Client: My target is a DUF2693 domain-containing protein from Bacteroidota, possibly just one domain of it: MKRTDLSNIMRRAWALFRTTGKTFSVCLSKAWGLYRLTRWMRAGVVRFAYEKADGTLRRACGTLQDIAATIKGTGRPDDGRTVKYYDIEAAGWRSFKVENLITVY

The starting nanobody is: QVQLVESGGGLVQPGGSLRLSCAASRSLDSFFQMGWYRQAPGKERESVASHFRRSYIYYADSVKGRFTISRDNAKNTVYLQMNSLKPEDTAVYYCTTTEYGSEEGSWGQGTQVTVSS

Predicted structure:
């Protein structure tokens, strides 16, 4: 693990803390979960689940393998709370809020 | 707008083979993902295989070892070689591609594959 990874995890945890009002311990746990998920998606396909904005469950099959560099650099800016990934089953880009991540399988 | 035309479907006995083809209206280099999906009667559409840029290839667990996705850049064509076919593989098979910069993939019209005695 690189020092910049730790810094990014802490930055995201603080952003979640400021915007969600949850305890910092919960926000840090979510930030670590996201770090692991995105690292795994850069290495291949990962199955995970999250709650969509409408409250329903999505069981996702997602990846950033070979395609992370194709995300336009304008995936701005929603204060670090949104994760974008390529959903294999949907055949398209999808996103979710970090706080809505339920589990990684 | 990308046009995709599937072909190669048909009726085959269990244990048989088919090769599906998908001719694209653009160079395959314009896509970061090219894939095959299928929908059986009464079921949701599911991913079968996806070829990503360069080298990464994804297969659904149900088809690993039996199906192979490949491409021919000169012909702008994506293939799905289907071996050891089972009745459970019966479905309409769709080709899809996702261009760089697009949020959603483009879809072909589908080709029927029927595996029956």
């Amino acid at each position: 693990m690189k020092r910049t990874d730790l810094s990014n995890i802490m930055r995201r945890a603080w952003a979640l803390f400021r915007t969600t009002g949850k305890t910092f311990s919960v926000c840090l746990s979510k930030a670590w979960g996201l770090y692991r998920l995105t690292r795994w998606m850069r290495a291949g396909v990962v199955r995970f689940a999250y709650e969509k904005a409408d409250g329903t469950l999505r069981r996702a099959c997602g990846t950033l393998q070979d395609i992370a560099a194709t995300i336009k650099g304008t995936g701005r800016p929603d204060d670090g709370r949104t994760v974008k990934y390529y959903d294999i089953e949907a055949a398209g880009w999808r996103s979710f809020k970090v706080e809505n991540l339920i589990t990684v399988y | 707008q990308v046009q995709l035309v599937e072909s190669g479907g048909g009726l085959v006995q269990p244990g048989g083979s088919l090769r599906l083809s998908c001719a694209a209206s653009r160079s395959l280099d314009s896509f970061f993902q090219m894939g095959w999906y299928r929908q059986a009667p009464g079921k949701e559409r599911e991913s079968v295989a996806s070829h990503f840029r360069r080298s990464y290839i994804y297969y659904a667990d149900s088809v690993k070892g039996r199906f192979t996705i490949s491409r021919d850049n000169a012909k702008n064509t994506v293939y799905l070689q289907m071996n050891s076919l089972k009745p459970e593989d019966t479905a309409v098979y769709y080709c899809t591609t996702t261009e760089y910069g697009s949020e959603e993939g483009s879809w072909g019209q589908g080709t029927q594959v029927t595996v029956s005695s």

How does it sit?

Consultant: Numbering runs sequentially along each chain, without an antibody scheme. The binder's CDR1 covers target Tyr86, while CDR2 lies across target Val45, Thr63 and Ile88. CDR3 runs along the target strand from Ala91 to Arg94, and framework Tyr37 hydrogen-bonds to the backbone of target Ile88. All structures and binding effects here are computed predictions, not laboratory measurements.

Client: Binder Tyr58 rests on target Val45 and Ile88, and Glu104 forms a salt bridge with target Arg94. Are p.Tyr58Met and p.Glu104Phe tolerated without loss of affinity?

Consultant: No, predicted affinity drops sharply, and no reliable pose emerges. Losing the ring, the charge pair or both could be responsible.

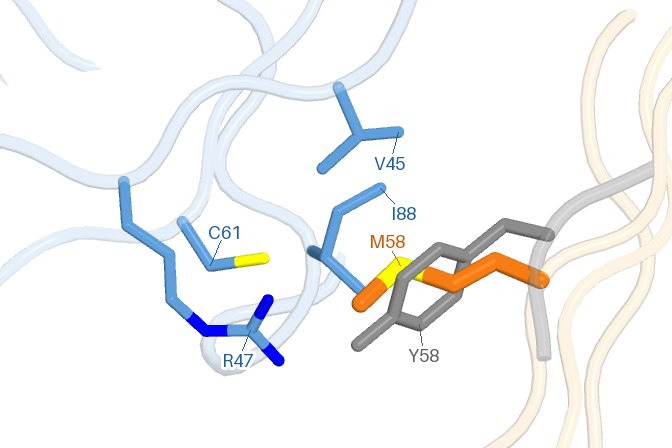
Close-up of p.Tyr58Met with target Val45 and Ile88, the old side chain gray, the new one orange and target residues blue. In every panel, a dashed line is a polar contact in that particular model; the text follows the consensus of the predictions, so the two can differ.

Client: Binder Phe32 touches target Ile67, Tyr86 and Trp93; Phe52 touches target Thr63, Ile67, Tyr86 and Ile88. True or false: p.Phe32Ser with p.Phe52Leu makes a weaker binder.

Consultant: True, it is predicted to be far weaker, with no dependable placement. Removing both rings probably leaves this hydrophobic patch poorly covered.

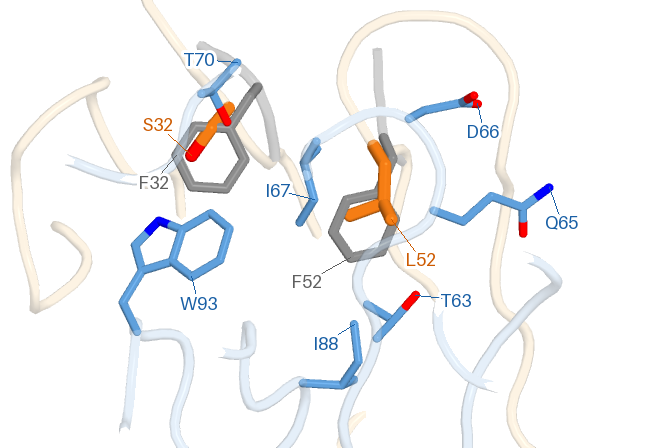
p.Phe32Ser and p.Phe52Leu with target Ile67, Ile88 and Trp93.

Client: Binder Thr98 hydrogen-bonds to target Tyr86. Glu103 pairs with target Lys84 and bonds backbone to backbone with target Trp93. Predict the outcome of p.Thr98Ser and p.Glu103Pro on complex formation.

Consultant: It is predicted to be about the same. Ser98 keeps the hydroxyl bond. Pro103 gives up both old interactions, but its backbone bonds to target Arg94 and binder Ser102 takes over the Trp93 pairing, perhaps compensating. Neither replacement is kept.

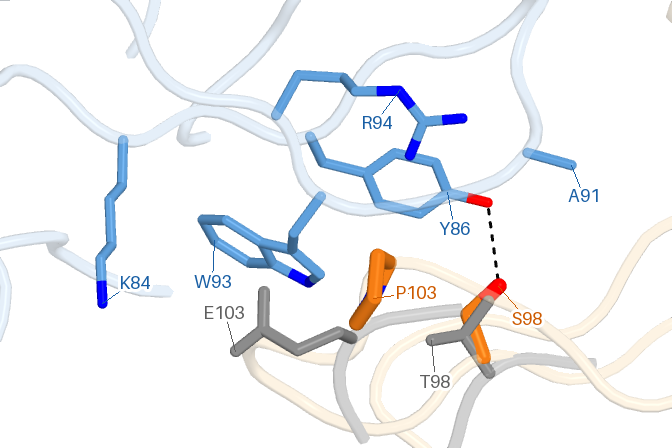
p.Thr98Ser and p.Glu103Pro with target Lys84, Tyr86, Trp93 and Arg94.

Client: Binder Ile57 has no steady target contact, and Gly105 pairs its backbone with target Ala91. In the model, do p.Ile57Thr and p.Gly105Ser tighten or loosen the complex?

Consultant: Neither; the modelled complex holds about as well. Thr57 stays uninvolved and Ser105 still bonds to that backbone, so a small side chain seems to fit. The working design is unchanged.

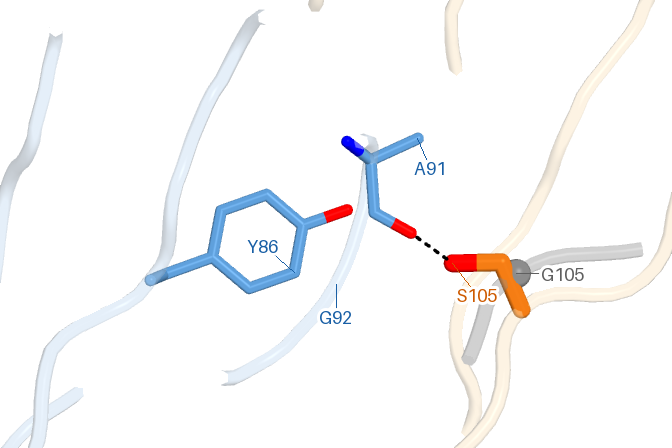
p.Gly105Ser with target Ala91 and Gly92.

Client: Binder Ser102 grazes target Trp93, and Glu104 pairs with target Arg94. Does the p.Ser102Leu, p.Glu104Gly variant weaken or strengthen the association?

Consultant: It weakens the predicted association greatly, leaving no credible pose. As in the first trial, the acid at 104 is gone, which suggests it matters, though it is never replaced alone.

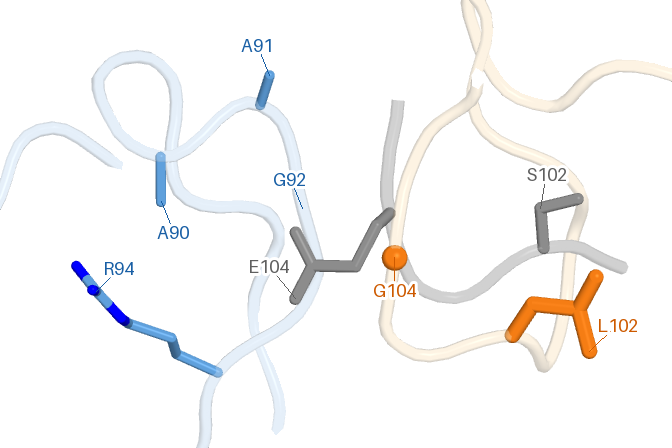
p.Ser102Leu and p.Glu104Gly with target Ala91 and Arg94.

Client: Take binder Ser102 again, with Glu103, which engages target Lys84 and Trp93. What's the verdict on p.Ser102Arg and p.Glu103Asn?

Consultant: Favourable: predicted binding improves, and both enter the working design. Arg102 only brushes target Trp93, while Asn103 keeps the backbone pairing and loses the salt bridge. That bridge looks dispensable, but the contacts don't explain the gain.

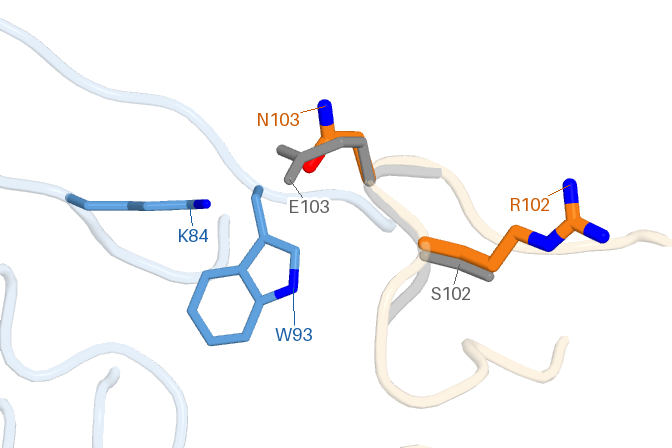
p.Ser102Arg and p.Glu103Asn with target Lys84 and Trp93.

Client: Binder Tyr58 still covers target Val45 and Ile88, and Glu104 meets target Arg94. Are p.Tyr58Ile and p.Glu104Asp tolerated?

Consultant: No, predicted affinity is lost. Asp104 preserves the salt bridge, but Ile58 reaches only target Val45, and binder Phe52 also leaves target Ile88. Poorer coverage of that hydrophobic side chain is a plausible cause.

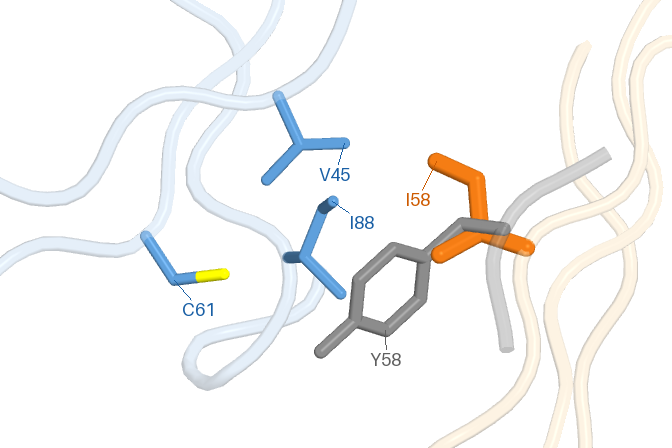
p.Tyr58Ile with target Val45, Cys61 and Ile88.

Client: Binder Arg54 bonds through its backbone to target Asp66, Tyr58 lies on target Val45 and Ile88, and Tyr100 touches target Thr70. True or false: p.Arg54Leu, p.Tyr58Trp and p.Tyr100Val together weaken binding.

Consultant: True, in the prediction. All three keep their partners, although binder Arg53 slips off target Asp66. The contacts offer no clear cause; less positive charge beside that acid is one possibility.

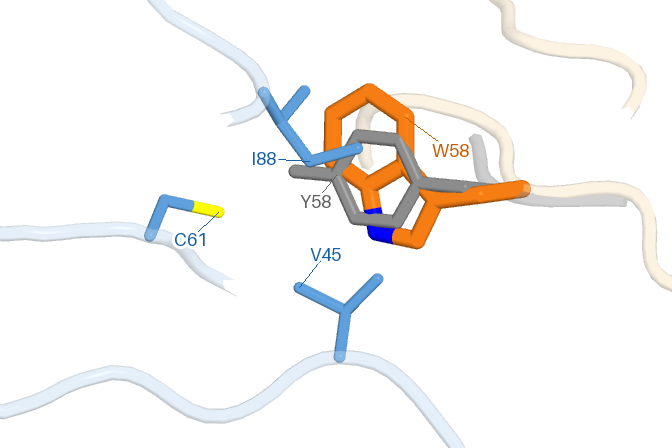
p.Tyr58Trp with target Val45, Cys61 and Ile88.

Client: Binder Phe52 spans target Thr63, Ile67, Tyr86 and Ile88, and Asn103 pairs with target Trp93. What do you predict for p.Phe52Leu and p.Asn103Glu?

Consultant: Complex formation is predicted to be disfavoured. Glu103 retains the backbone pairing, but Leu52 merely skims target Thr63. Leucine may fill this site poorly, though reversing the earlier replacement at 103 could contribute.

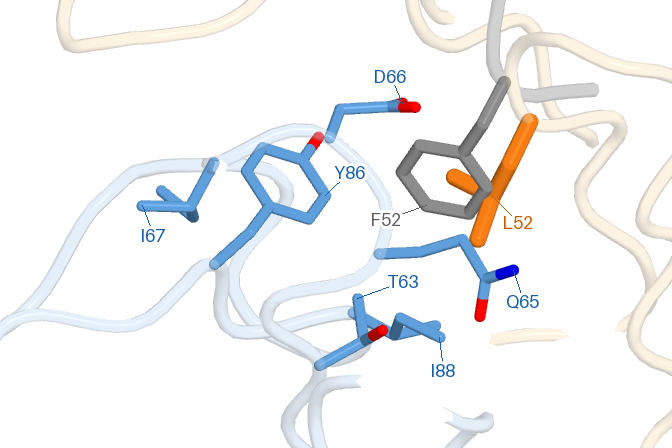
p.Phe52Leu with target Thr63, Ile67, Tyr86 and Ile88.

Client: Binder Arg53 leans on target Asp66 and Ile67, and Asn103 holds target Trp93. Do p.Arg53Gly and p.Asn103Asp tighten or loosen the complex?

Consultant: They loosen the modelled complex. Gly53 hardly reaches target Asp66. Asp103 keeps the backbone pairing and restores a salt bridge to target Lys84, which apparently isn't enough to help this pair.

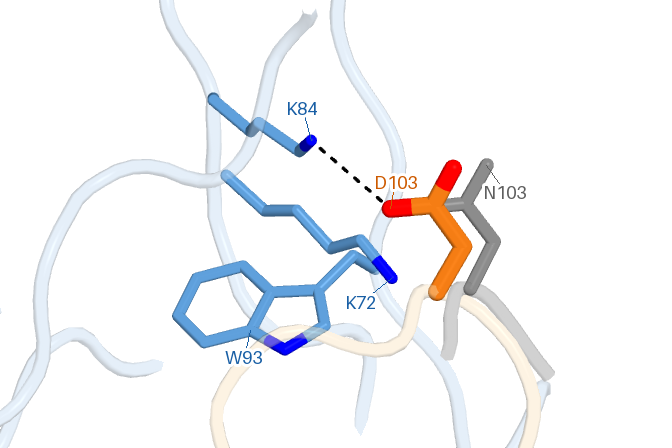
p.Asn103Asp with target Lys84 and Trp93.

Client: Binder Arg54 and Asn103 use their backbones to bond to target Asp66 and Trp93, respectively. Do p.Arg54His and p.Asn103Trp weaken or strengthen the association?

Consultant: They are expected to weaken it. Trp103 adds packing against target Lys84, Trp93 and Arg94, but His54 loses its bond and binder Arg53 leaves target Asp66. The loss around that acid may outweigh the added surface.

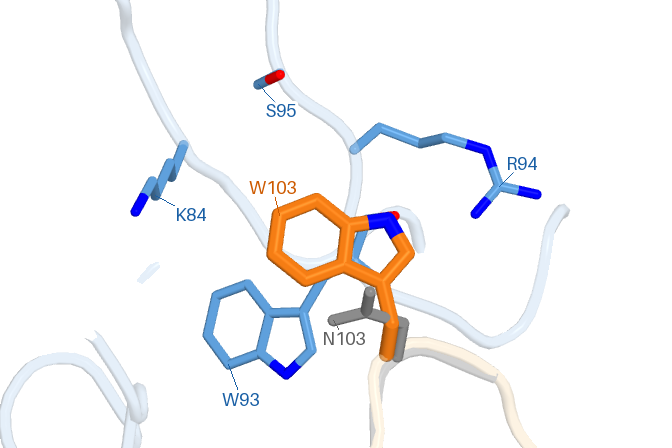
p.Asn103Trp with target Lys84, Trp93 and Arg94.

Client: Binder Arg53 touches target Asp66 and Ile67; Asn103 and Gly105 pair with target Trp93 and Ala91. What's the verdict on p.Arg53Gly, p.Asn103Pro and p.Gly105Ser?

Consultant: Strongly unfavourable for predicted binding, with no trustworthy pose. Proline lacks the amide hydrogen used in strand pairing. Yet Pro103 and Ser105 each appear in earlier neutral trials, so the combination or its new surroundings may be the problem.

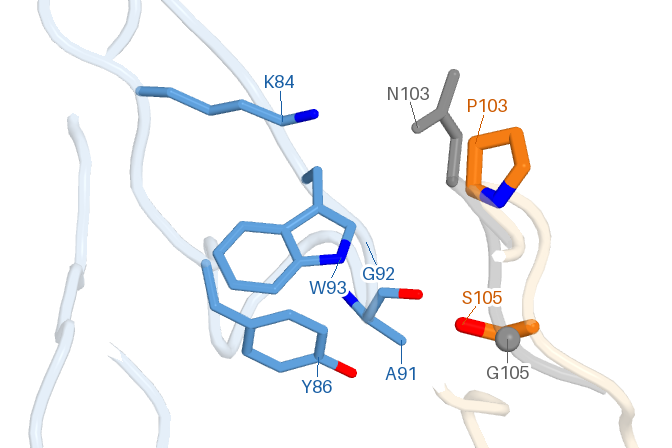
p.Asn103Pro and p.Gly105Ser, overlaid on the working design's pose, with target Ala91 and Trp93.

Client: Binder Tyr56 lies against target Gly44, Val45 and Gln65, Tyr58 against target Val45 and Ile88, and Thr98 bonds to target Tyr86. Are p.Tyr56Met, p.Tyr58Ser and p.Thr98Glu tolerated?

Consultant: No, predicted affinity falls steeply and the placement becomes uncertain. Serine offers little hydrophobic cover, and glutamate may bury a charge beside target Tyr86, but the effects can't be separated.

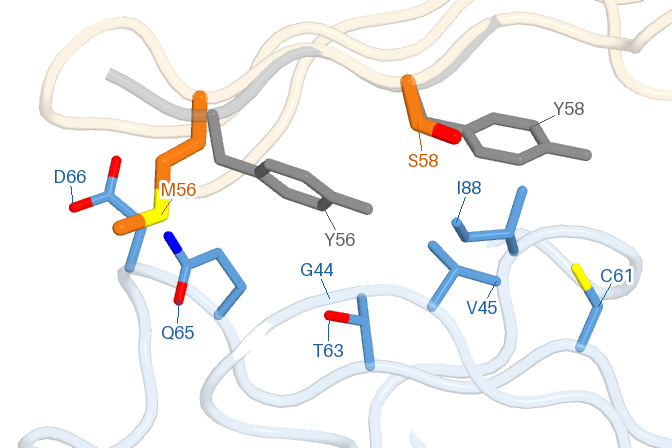
p.Tyr56Met and p.Tyr58Ser, overlaid on the working design's pose, with target Val45, Gln65 and Ile88.

Client: Binder Ser55 just reaches target Asp66, and Tyr100 rests on target Thr70. True or false: p.Ser55Gly with p.Tyr100Lys weakens binding.

Consultant: False; predicted binding barely shifts. Gly55 gains a backbone bond to target Asp66, while Lys100 has no steady partner. The Thr70 contact may be peripheral, or the changes may cancel. Neither is carried forward.

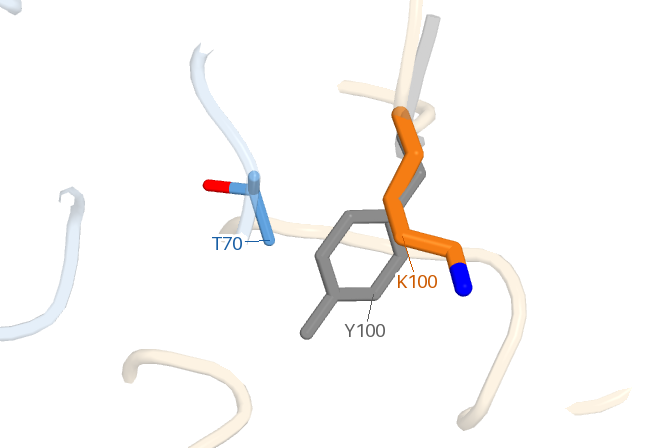
p.Tyr100Lys with target Thr70.

Client: Binder Asp29 has no lasting target contact, and Phe32 sits on target Ile67, Tyr86 and Trp93. Predict the outcome of p.Asp29Ser and p.Phe32Tyr.

Consultant: Complex formation is predicted to be favoured, and both join the working design. Tyr32 keeps a ring on target Tyr86 and Trp93 and adds a hydrogen bond to the backbone of target Gln65. Its hydroxyl is the likelier reason, although Ser29, still without a partner, could act indirectly.

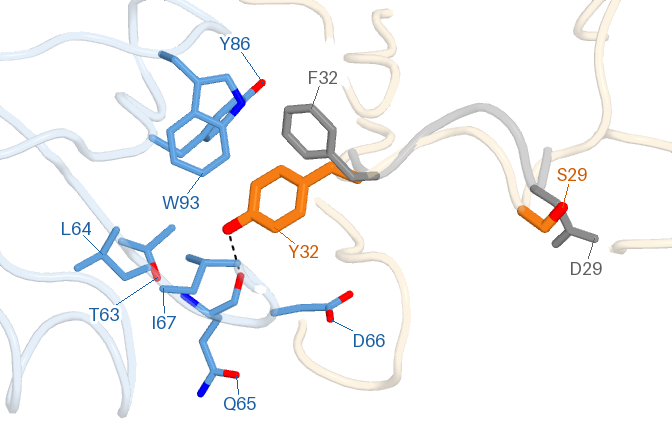
p.Asp29Ser and p.Phe32Tyr with target Gln65, Tyr86 and Trp93.

Client: Binder Gln33 hydrogen-bonds to target Tyr86, and Glu104 pairs with target Arg94. Tyr58 covers target Val45 and Ile88 and now bonds to target Arg47. Do p.Gln33Leu, p.Tyr58Ile and p.Glu104Asp tighten or loosen the complex?

Consultant: They loosen the modelled complex greatly. Asp104 keeps its bridge, and Leu33 and Ile58 still pack, but both lose their hydrogen bonds. The drop exceeds the earlier one with Ile58 and Asp104, pointing to Gln33, though the working design has since changed.

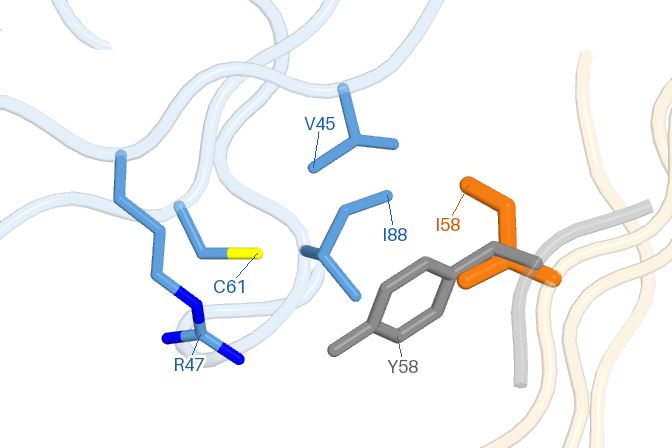
p.Tyr58Ile with target Val45, Arg47 and Ile88.

Client: Binder Phe52 touches target Thr63, Tyr86 and Ile88, and Arg53 now only grazes target Asp66. Tyr56 meets target Gly44, Val45 and Gln65, bonding to Val45's backbone. Do p.Phe52Ile, p.Arg53Gly and p.Tyr56Met weaken or strengthen the association?

Consultant: They strengthen the predicted association, and all are kept. Ile52 holds target Thr63 and Ile88, and Gly53 contributes little contact. Met56 loses the hydrogen bond but extends its packing to target Thr63. These side chains may fit better together; Gly53 and Met56 also appear in losing trials, so context probably matters.

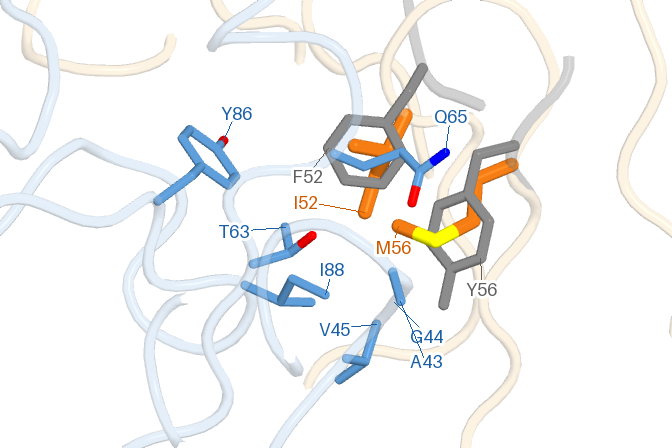
p.Phe52Ile and p.Tyr56Met with target Val45, Thr63, Gln65 and Ile88.

Client: Which design is best overall?

Consultant: That one, carrying p.Asp29Ser, p.Phe32Tyr, p.Phe52Ile, p.Arg53Gly, p.Tyr56Met, p.Ser102Arg and p.Glu103Asn. It is predicted to bind far better than the start, with moderate confidence in the interface.

Its sequence is: QVQLVESGGGLVQPGGSLRLSCAASRSLSSFYQMGWYRQAPGKERESVASHIGRSMIYYADSVKGRFTISRDNAKNTVYLQMNSLKPEDTAVYYCTTTEYGRNEGSWGQGTQVTVSS

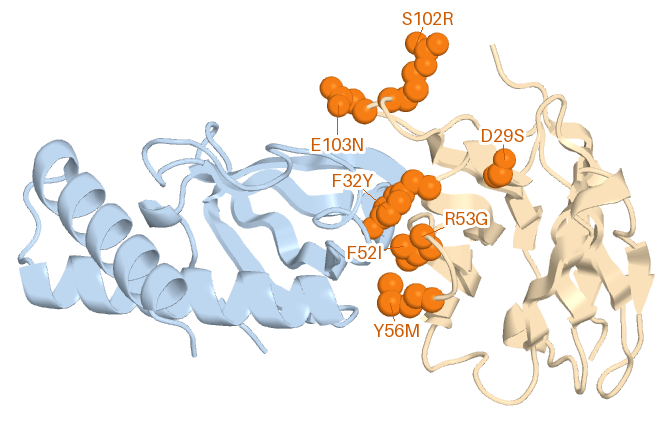
The final complex, target pale blue and binder pale orange, with side chains that differ from the start as orange spheres.

Client: What does this target want from a binder?

Consultant: The predictions favour surrounding target Tyr86 with binder Tyr32 for aromatic packing and Gln33 and Thr98 for hydrogen bonds. Target Val45, Thr63 and Ile88 suit hydrophobic cover from binder Ile52, Met56 and Tyr58, with framework Tyr37 alongside. They also favour binder Arg54 beside target Asp66, backbone pairing from binder Asn103 and Gly105 to target Trp93 and Ala91, and Glu104 facing target Arg94.

They disfavour variants that remove the acid at binder 104, replace Tyr58 or Arg54, put serine at 32 or glutamate at 98, or place leucine at 33 or 52. Chasing target Lys84 with an acid at 103 brings no evident predicted benefit. Since the replacements all come in groups, each single-position preference remains an inference.